# Mutational analysis of a minibinder against a PqqD family protein

The target is a PqqD family protein from an Altiarchaeales archaeon.

Target sequence: MEIKNYLRPVESENSFKLKRDHDVVIAEIHDIEGLRNAIEIVPGDVIAFHMDNRNDFAAWIESIVGCNTLGKALQEIQLNSEDIESTRRKLVEVLDLSISLMKEVLGETKD

Starting binder sequence: FDPELERELEDFYEEALKNYDDPSIIIELLLEKFFSSIPYGVTKLGDKAKAEQVVTIGARLLKEVVAMQ

Folding the sequences together gives this model.
């Protein structure tokens, strides 16, 4: 599996539907970098919705984007309902650093 | 900078090279190790600097394996 495939955007039918609740979609996200950028700016209740006894971010990265190892890593981040901003910060930092790792490797191996 | 973390990651890399011939398999093992180590530094230790060190070392080691392809 090539690392570049993990950063490749997905088609709309496979996009991550960013939600406030079951009925309200506020954005569609097509790649890991887009997800990272969205998590940084969305209201905290969006983060809480997607991390209510589950981790939708991790599931999408694992099952749709296909980066199983990053998905498993994100599963270790637990929602802190008393301090959602700390959870947001952890999600953004893990995604930022993981994207940086993948981009650095790809920048050195350009064909 | 944590020299014990560096040694841990390099030992893992060397062990992967000993046990596997296929660079694609080695890349997957290294990604699993590095992606689990990044959130551990961030979430369990609260140490962003340690997580950044994983990125630096991990990119170096992954580039070596990618060059084998």

All structures here are computed, and the effect of each mutation is inferred from the predicted interface rather than measured.

## The margins of the interface

The first variant carries S36A, in the binder's second helix, where the serine has no consistent contact with the target. Predicted binding is essentially unchanged, and the starting design remains the parent sequence. The alanine finds no partner either, which suggests that the serine hydroxyl contributes little to the interface.

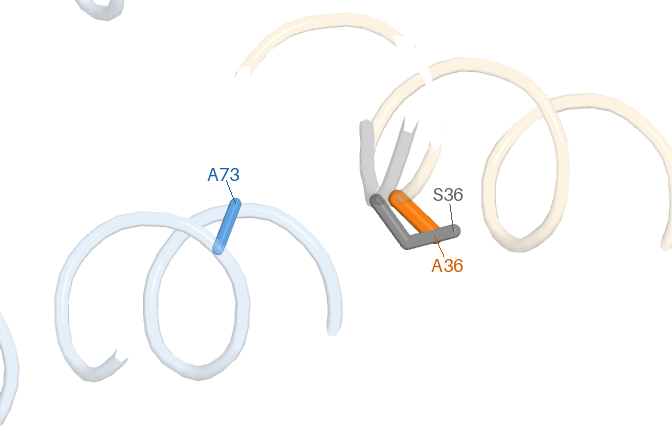
Binder mutation S36A near target A73, with the old side chain in gray, the new one in orange and the target residue in blue. Throughout, dashed lines are the polar contacts of just the one model drawn; some don't hold up in repeat predictions, and the text doesn't count them.

A16L enlarges an alanine in the binder's first helix that makes no lasting contact with the target. The variant comes out level with the parent sequence in the prediction and is not retained. Leucine also stays clear of the target, so its extra hydrophobic surface presumably has nothing across the interface to bury itself against.

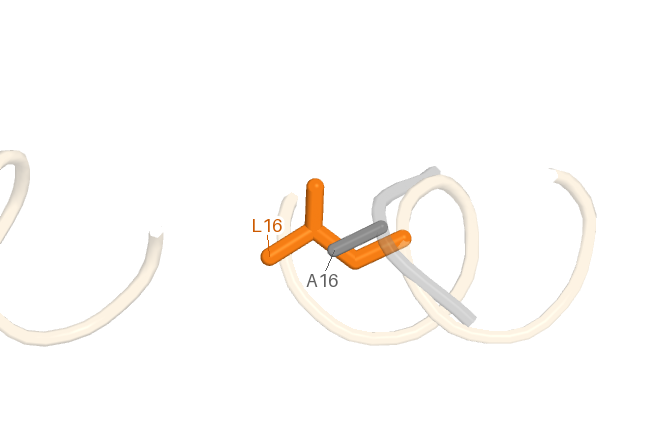
Binder mutation A16L, with no target residue near enough to be drawn.

## The third helix and the target surface from L97 to V105

In the binder's third helix, A51V replaces an alanine that only grazes target L97. Predicted affinity falls, and the alanine stays. Valine makes the same marginal contact, so the contacts do not explain the loss. One possibility is that a β-branched side chain, which is less favorable in a helix than alanine, carries a structural cost without adding useful packing.

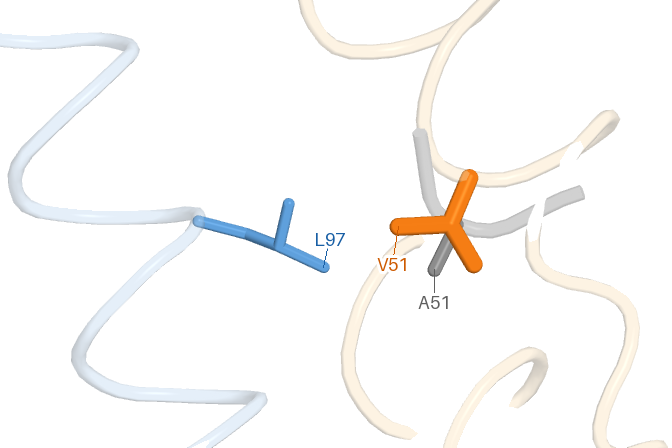
Binder mutation A51V beside target L97.

Further along that helix, binder L62 rests against target L101 and V105, and L62Q exchanges it for a polar side chain of similar size. The mutation is predicted to impair binding severely and is discarded. The binder can no longer be placed on the target with confidence. A likely reason is that glutamine's amide would give up its hydrogen bonds to water on entering a hydrophobic patch that cannot replace them.

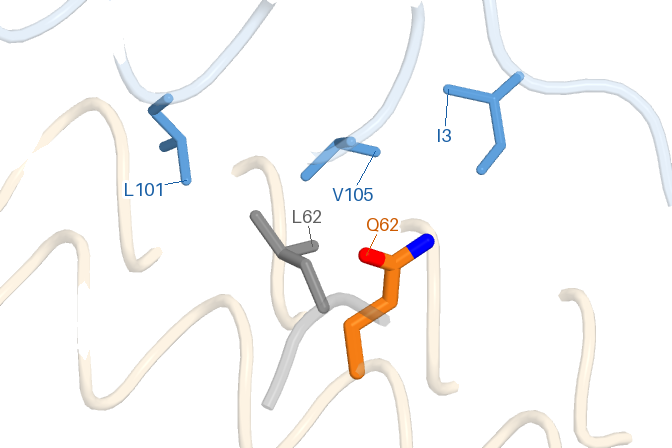
Binder mutation L62Q with target I3, L101 and V105.

I57T puts a smaller, more polar residue at a third-helix position where the binder's isoleucine has no regular partner on the target. This variant comes out ahead in the prediction and becomes the parent sequence. Threonine does not engage the target either, leaving the gain unexplained by direct contacts. It may act indirectly, through the way the third helix sits against the rest of the binder.

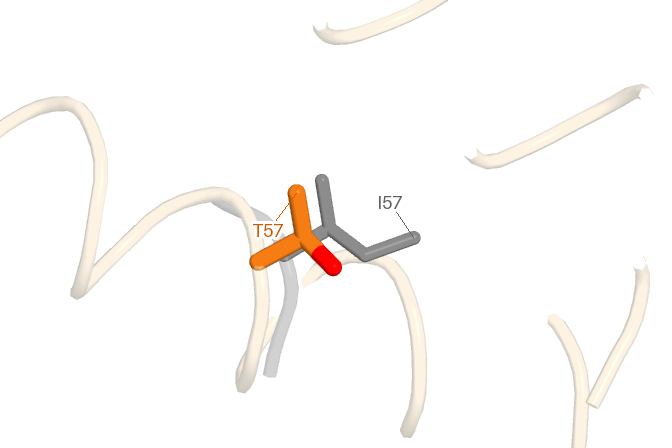
Binder mutation I57T, with no target residue within drawing distance.

V55I adds a methylene group to a binder valine that lies against target L97, S100 and L101. Predicted binding is weaker than for the new parent sequence, so valine is kept. Isoleucine still meets L97 and L101 but loses S100. Elsewhere, binder T43 leaves target I77, and binder K63 gives up its packing and salt bridge with target E108 while gaining a hydrogen bond to the backbone of target E104. These scattered changes suggest that the added bulk shifts how the binder is seated.

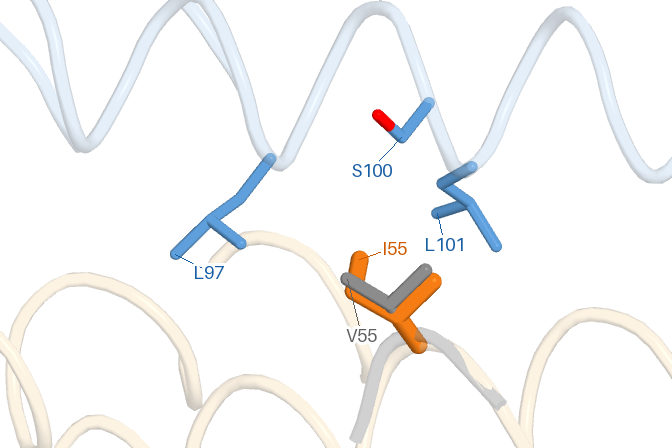
Binder mutation V55I against target L97, S100 and L101.

## Positions along the second and third helices

S36A now appears on the background containing I57T, where the binder's serine still lacks a stable target contact. Predicted affinity again holds steady, and the mutation is not carried forward. Alanine gains no contact, consistent with a position that accepts either small residue on both backgrounds.

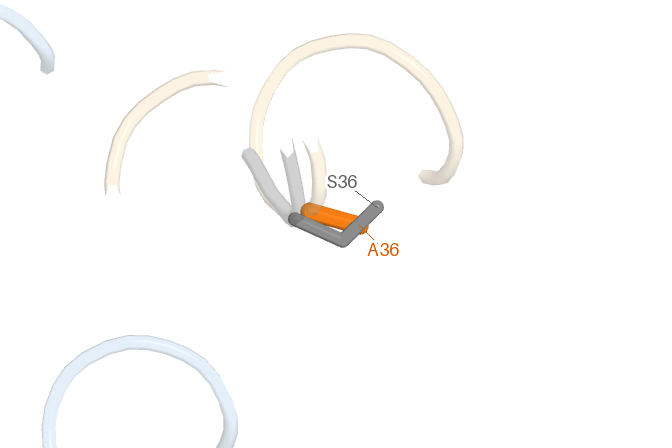
Binder mutation S36A, with no target residue close enough to appear.

Earlier in the second helix, I27Q changes a binder isoleucine that in the parent sequence only brushes target I3. The prediction shows no appreciable difference in binding, and isoleucine remains. Glutamine makes glancing contact with target M1 and I3. So slight an interaction probably buries little surface, allowing a polar side chain to serve about as well as a hydrophobic one.

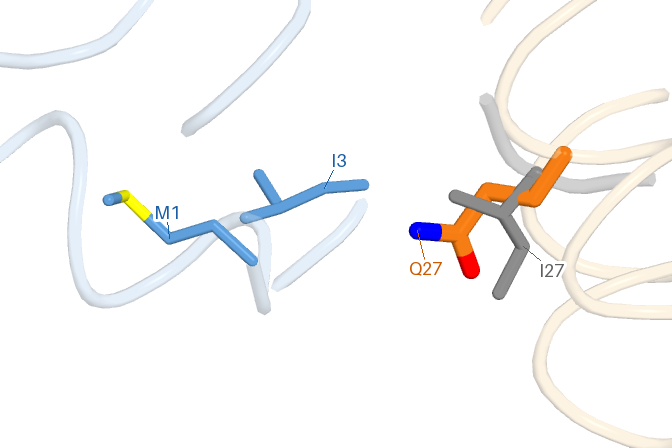
Binder mutation I27Q next to target M1 and I3.

V55Y introduces an aromatic ring in the binder's third helix, where valine meets target L97, S100 and L101. The variant comes out behind in the prediction and is set aside. Tyrosine preserves these contacts, but binder F35 loses target L101 and binder K63 loses target V105. As with isoleucine, a larger residue here disturbs contacts elsewhere, which suggests that the space between the helices is best filled by something the size of valine.

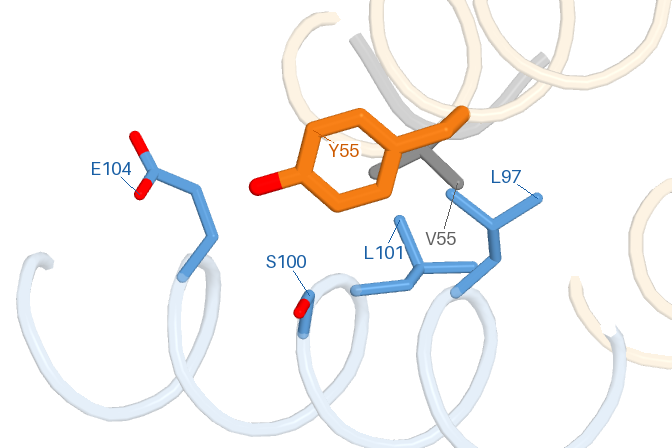
Binder mutation V55Y with target L97, S100, L101 and E104.

One helical turn further on, A59G removes the methyl group through which the binder touches target E104. Predicted affinity falls sharply, and the parent sequence is unchanged. No reliable bound arrangement emerges for this variant. Glycine both eliminates the side-chain contact and makes the backbone more flexible, so the loss could reflect poorer packing, a less stable third helix, or both.

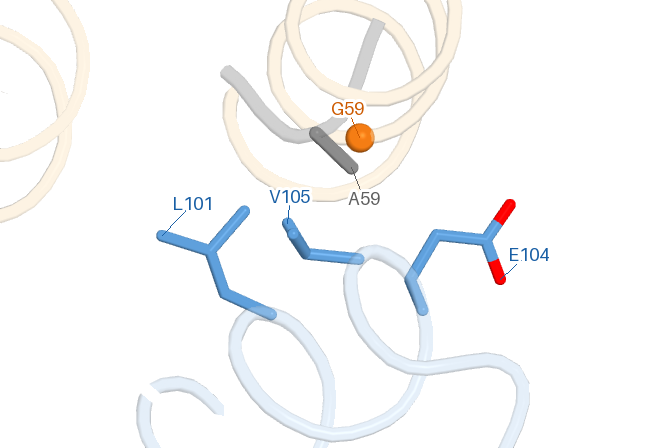
Binder mutation A59G facing target L101, E104 and V105.

E52D shortens an acidic side chain early in the binder's third helix, where glutamate lies just within reach of target L97. The mutation is predicted to impair binding and is not kept. Aspartate has the same charge and the same faint contact, so the interface offers no clear explanation. Its lower helix propensity is a plausible cause, in keeping with the behavior of A51V next door.

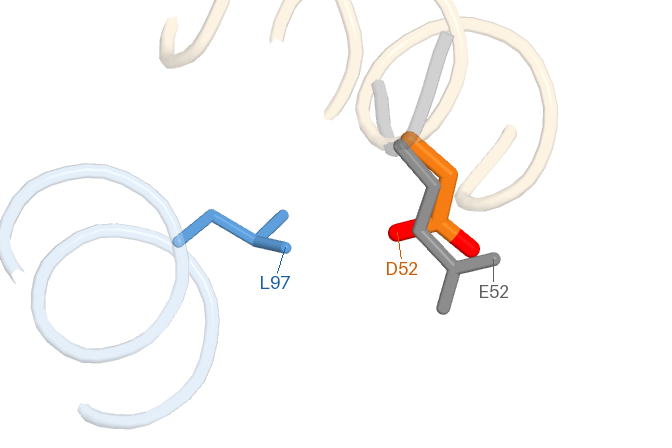
Binder mutation E52D near target L97.

## The regions around target T69 and E104, and the periphery

Binder F35, in the second helix, sits among target C67, T69, L70, S98, L101 and M102, and F35V trades its ring for a short branched side chain. Predicted binding is far weaker, so phenylalanine is retained. The position of the binder on the target becomes uncertain. Valine is hydrophobic but probably too short to fill this largely nonpolar pocket between target helices.

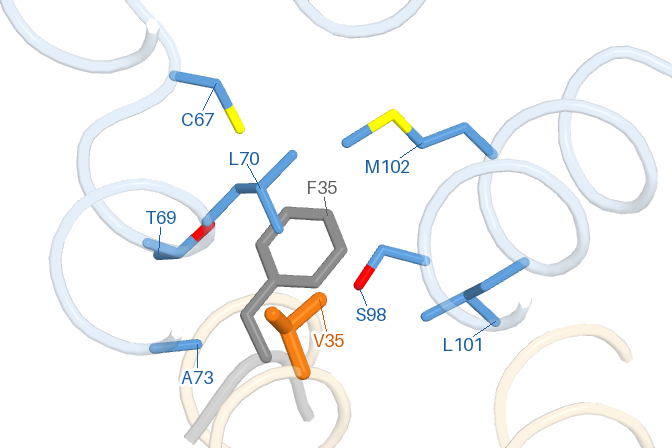
Binder mutation F35V among target C67, T69, L70, A73, S98, L101 and M102.

A turn earlier, E32S replaces a binder glutamate that leans on target T69. The variant neither gains nor loses appreciably in the prediction, and the parent sequence stands. Serine only just reaches T69, which implies that neither the fuller contact nor the negative charge of glutamate matters much here.

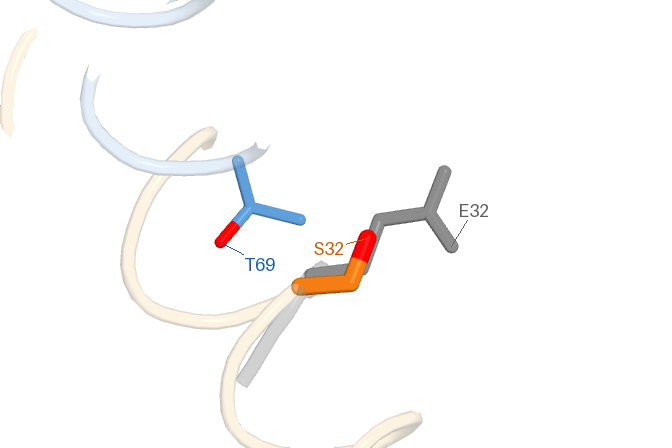
Binder mutation E32S beside target T69.

P23L alters a proline near the start of the binder's second helix that has no persistent contact with the target. Predicted affinity drops, and proline stays. Leucine makes no such contact either, so the cause is not visible at the interface. Proline is often favorable in the first turn of a helix, and it may help set the local backbone geometry here.

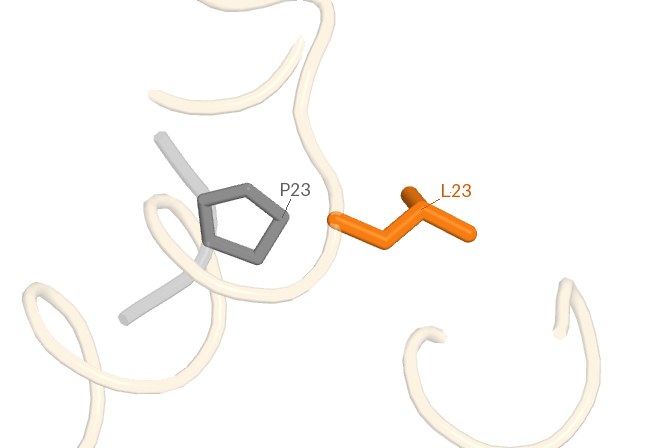
Binder mutation P23L, with no target residue near enough to be shown.

In the third helix, binder K63 lies along target E104, V105 and E108, forming salt bridges with the glutamates, and K63Y substitutes an uncharged aromatic residue. The variant comes out far behind in the prediction and is dropped. It yields no dependable model of the complex. Lysine probably suits this site because its flexible aliphatic stem can cover V105 while its positive tip pairs with the acidic residues, a combination that tyrosine cannot supply.

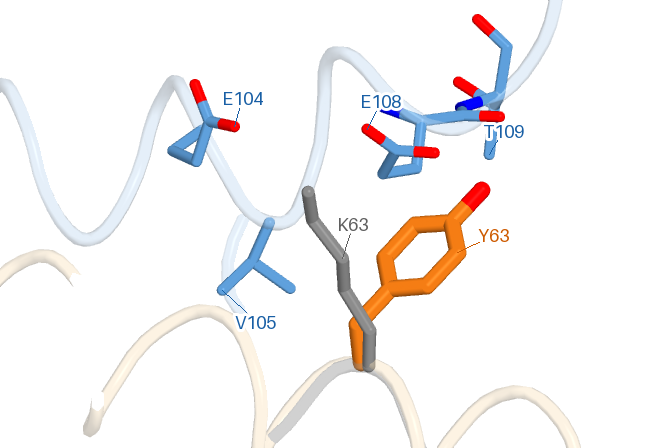
Binder mutation K63Y, with the variant laid onto the parent sequence's pose, beside target E104, V105, E108 and T109.

## The second helix between target I77 and I3

P39Y replaces a proline within the binder's second helix that contacts target A73 and V94. Predicted affinity rises markedly, and this variant, which also carries I57T, becomes the parent sequence. Tyrosine lies against target E76 and I77 instead of the proline's partners. Contacts also appear further along the helix, as binder E28 and L31 meet target Y6 and binder F34 meets target L101.

The ring offers a broad surface to I77 and the aliphatic part of E76. Removing an internal proline also restores a backbone hydrogen-bond donor, which may let the helix lie more evenly along the target. This variant alone cannot separate the benefit of gaining tyrosine from that of losing proline.

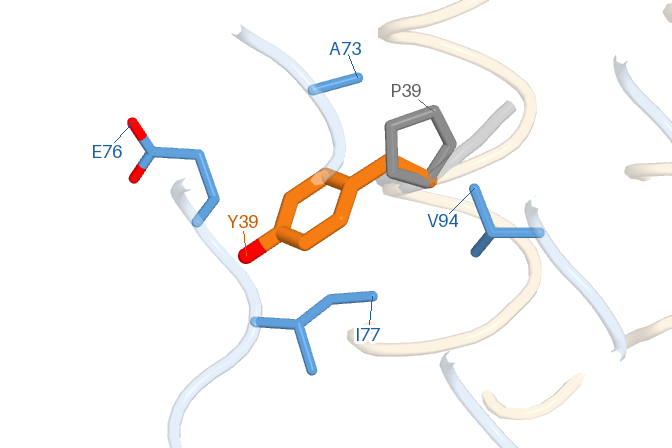
Binder mutation P39Y with target A73, E76, I77 and V94.

In this parent sequence, binder L31 contacts target I3 and Y6, and L31I moves the branch of its side chain closer to the backbone. The mutation is predicted to impair binding greatly and is not adopted. Isoleucine keeps I3 but loses Y6, and binder E28 loses both its packing and its hydrogen bond with Y6. Since the two isomers are alike in size and hydrophobicity, leucine's shape appears to be what sustains the interactions around this target tyrosine.

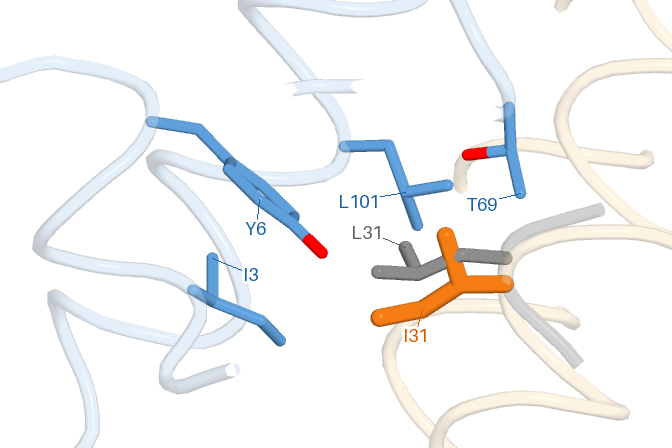
Binder mutation L31I with target I3, Y6, T69 and L101.

F35R places a long, positively charged side chain where the binder's phenylalanine is enclosed by target C67, T69, L70, S98, L101 and M102. Predicted binding is much weaker, and the parent sequence is kept. The prediction does not settle on a credible binding mode, probably because burying a charge in this pocket is costly. Taken with F35V, the result suggests that the site requires bulk and nonpolar character together.

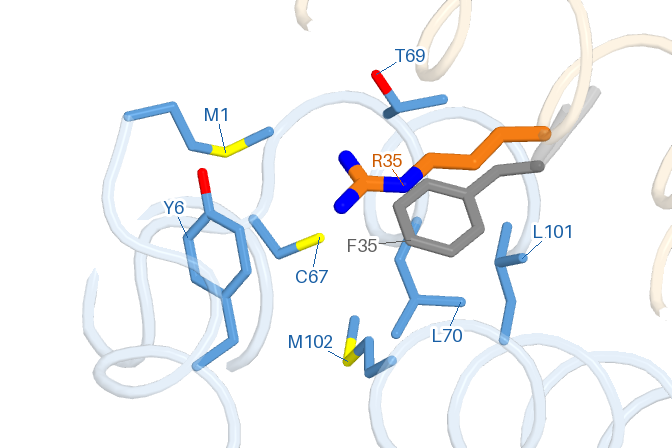
Binder mutation F35R with target M1, Y6, C67, T69, L70, L101 and M102.

## The interface as a whole

The best design is I57T+P39Y, which comes out far ahead of the starting design in the prediction and has a confidently modelled interface.

Final binder sequence: FDPELERELEDFYEEALKNYDDPSIIIELLLEKFFSSIYYGVTKLGDKAKAEQVVTTGARLLKEVVAMQ

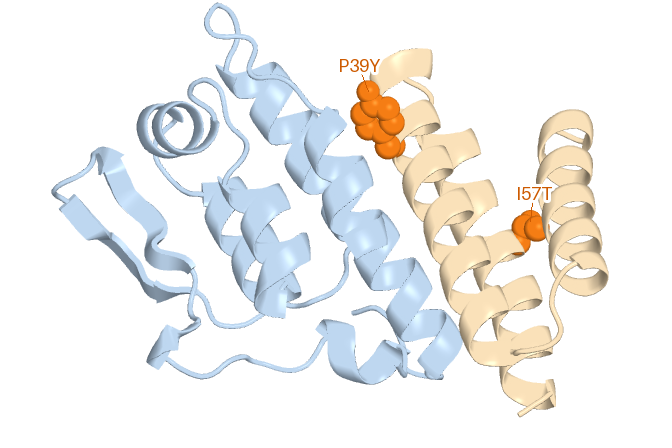
The final complex, with the target in pale blue, the binder in pale orange and the side chains changed by I57T+P39Y as orange spheres.

The predictions favor a binder that covers the target's hydrophobic helical surface with closely fitted side chains from its second and third helices. On the second helix, they favor phenylalanine at position 35, in the pocket lined by target L70, L101 and M102, and leucine at 31, against target I3 and Y6, with binder E28 hydrogen bonding to Y6. At binder position 39, tyrosine reaching target E76 and I77 is strongly preferred to proline.

On the third helix, the predictions favor a compact valine at 55 against target L97, S100 and L101, alanine at 59 beside target E104, and a hydrophobic leucine at 62 against target L101 and V105. A positively charged lysine at 63 complements the acidic patch around target E104. Away from the contact surface, threonine is preferred to isoleucine at binder position 57 and proline to leucine at 23, for reasons the contacts do not reveal. Binder positions 16, 27, 32 and 36 tolerate the substitutions tried without benefiting from them.

The changes to avoid in the binder, according to the predictions, are a small or charged residue at 35, β-branching at 31, added bulk at 55, a polar residue at 62 and an uncharged aromatic at 63. Residues with lower helix propensity at 51, 52 and 59 are also disfavored. Even conservative exchanges such as L31I and V55I lower predicted affinity, so this target appears to select for side-chain shape as well as chemical class.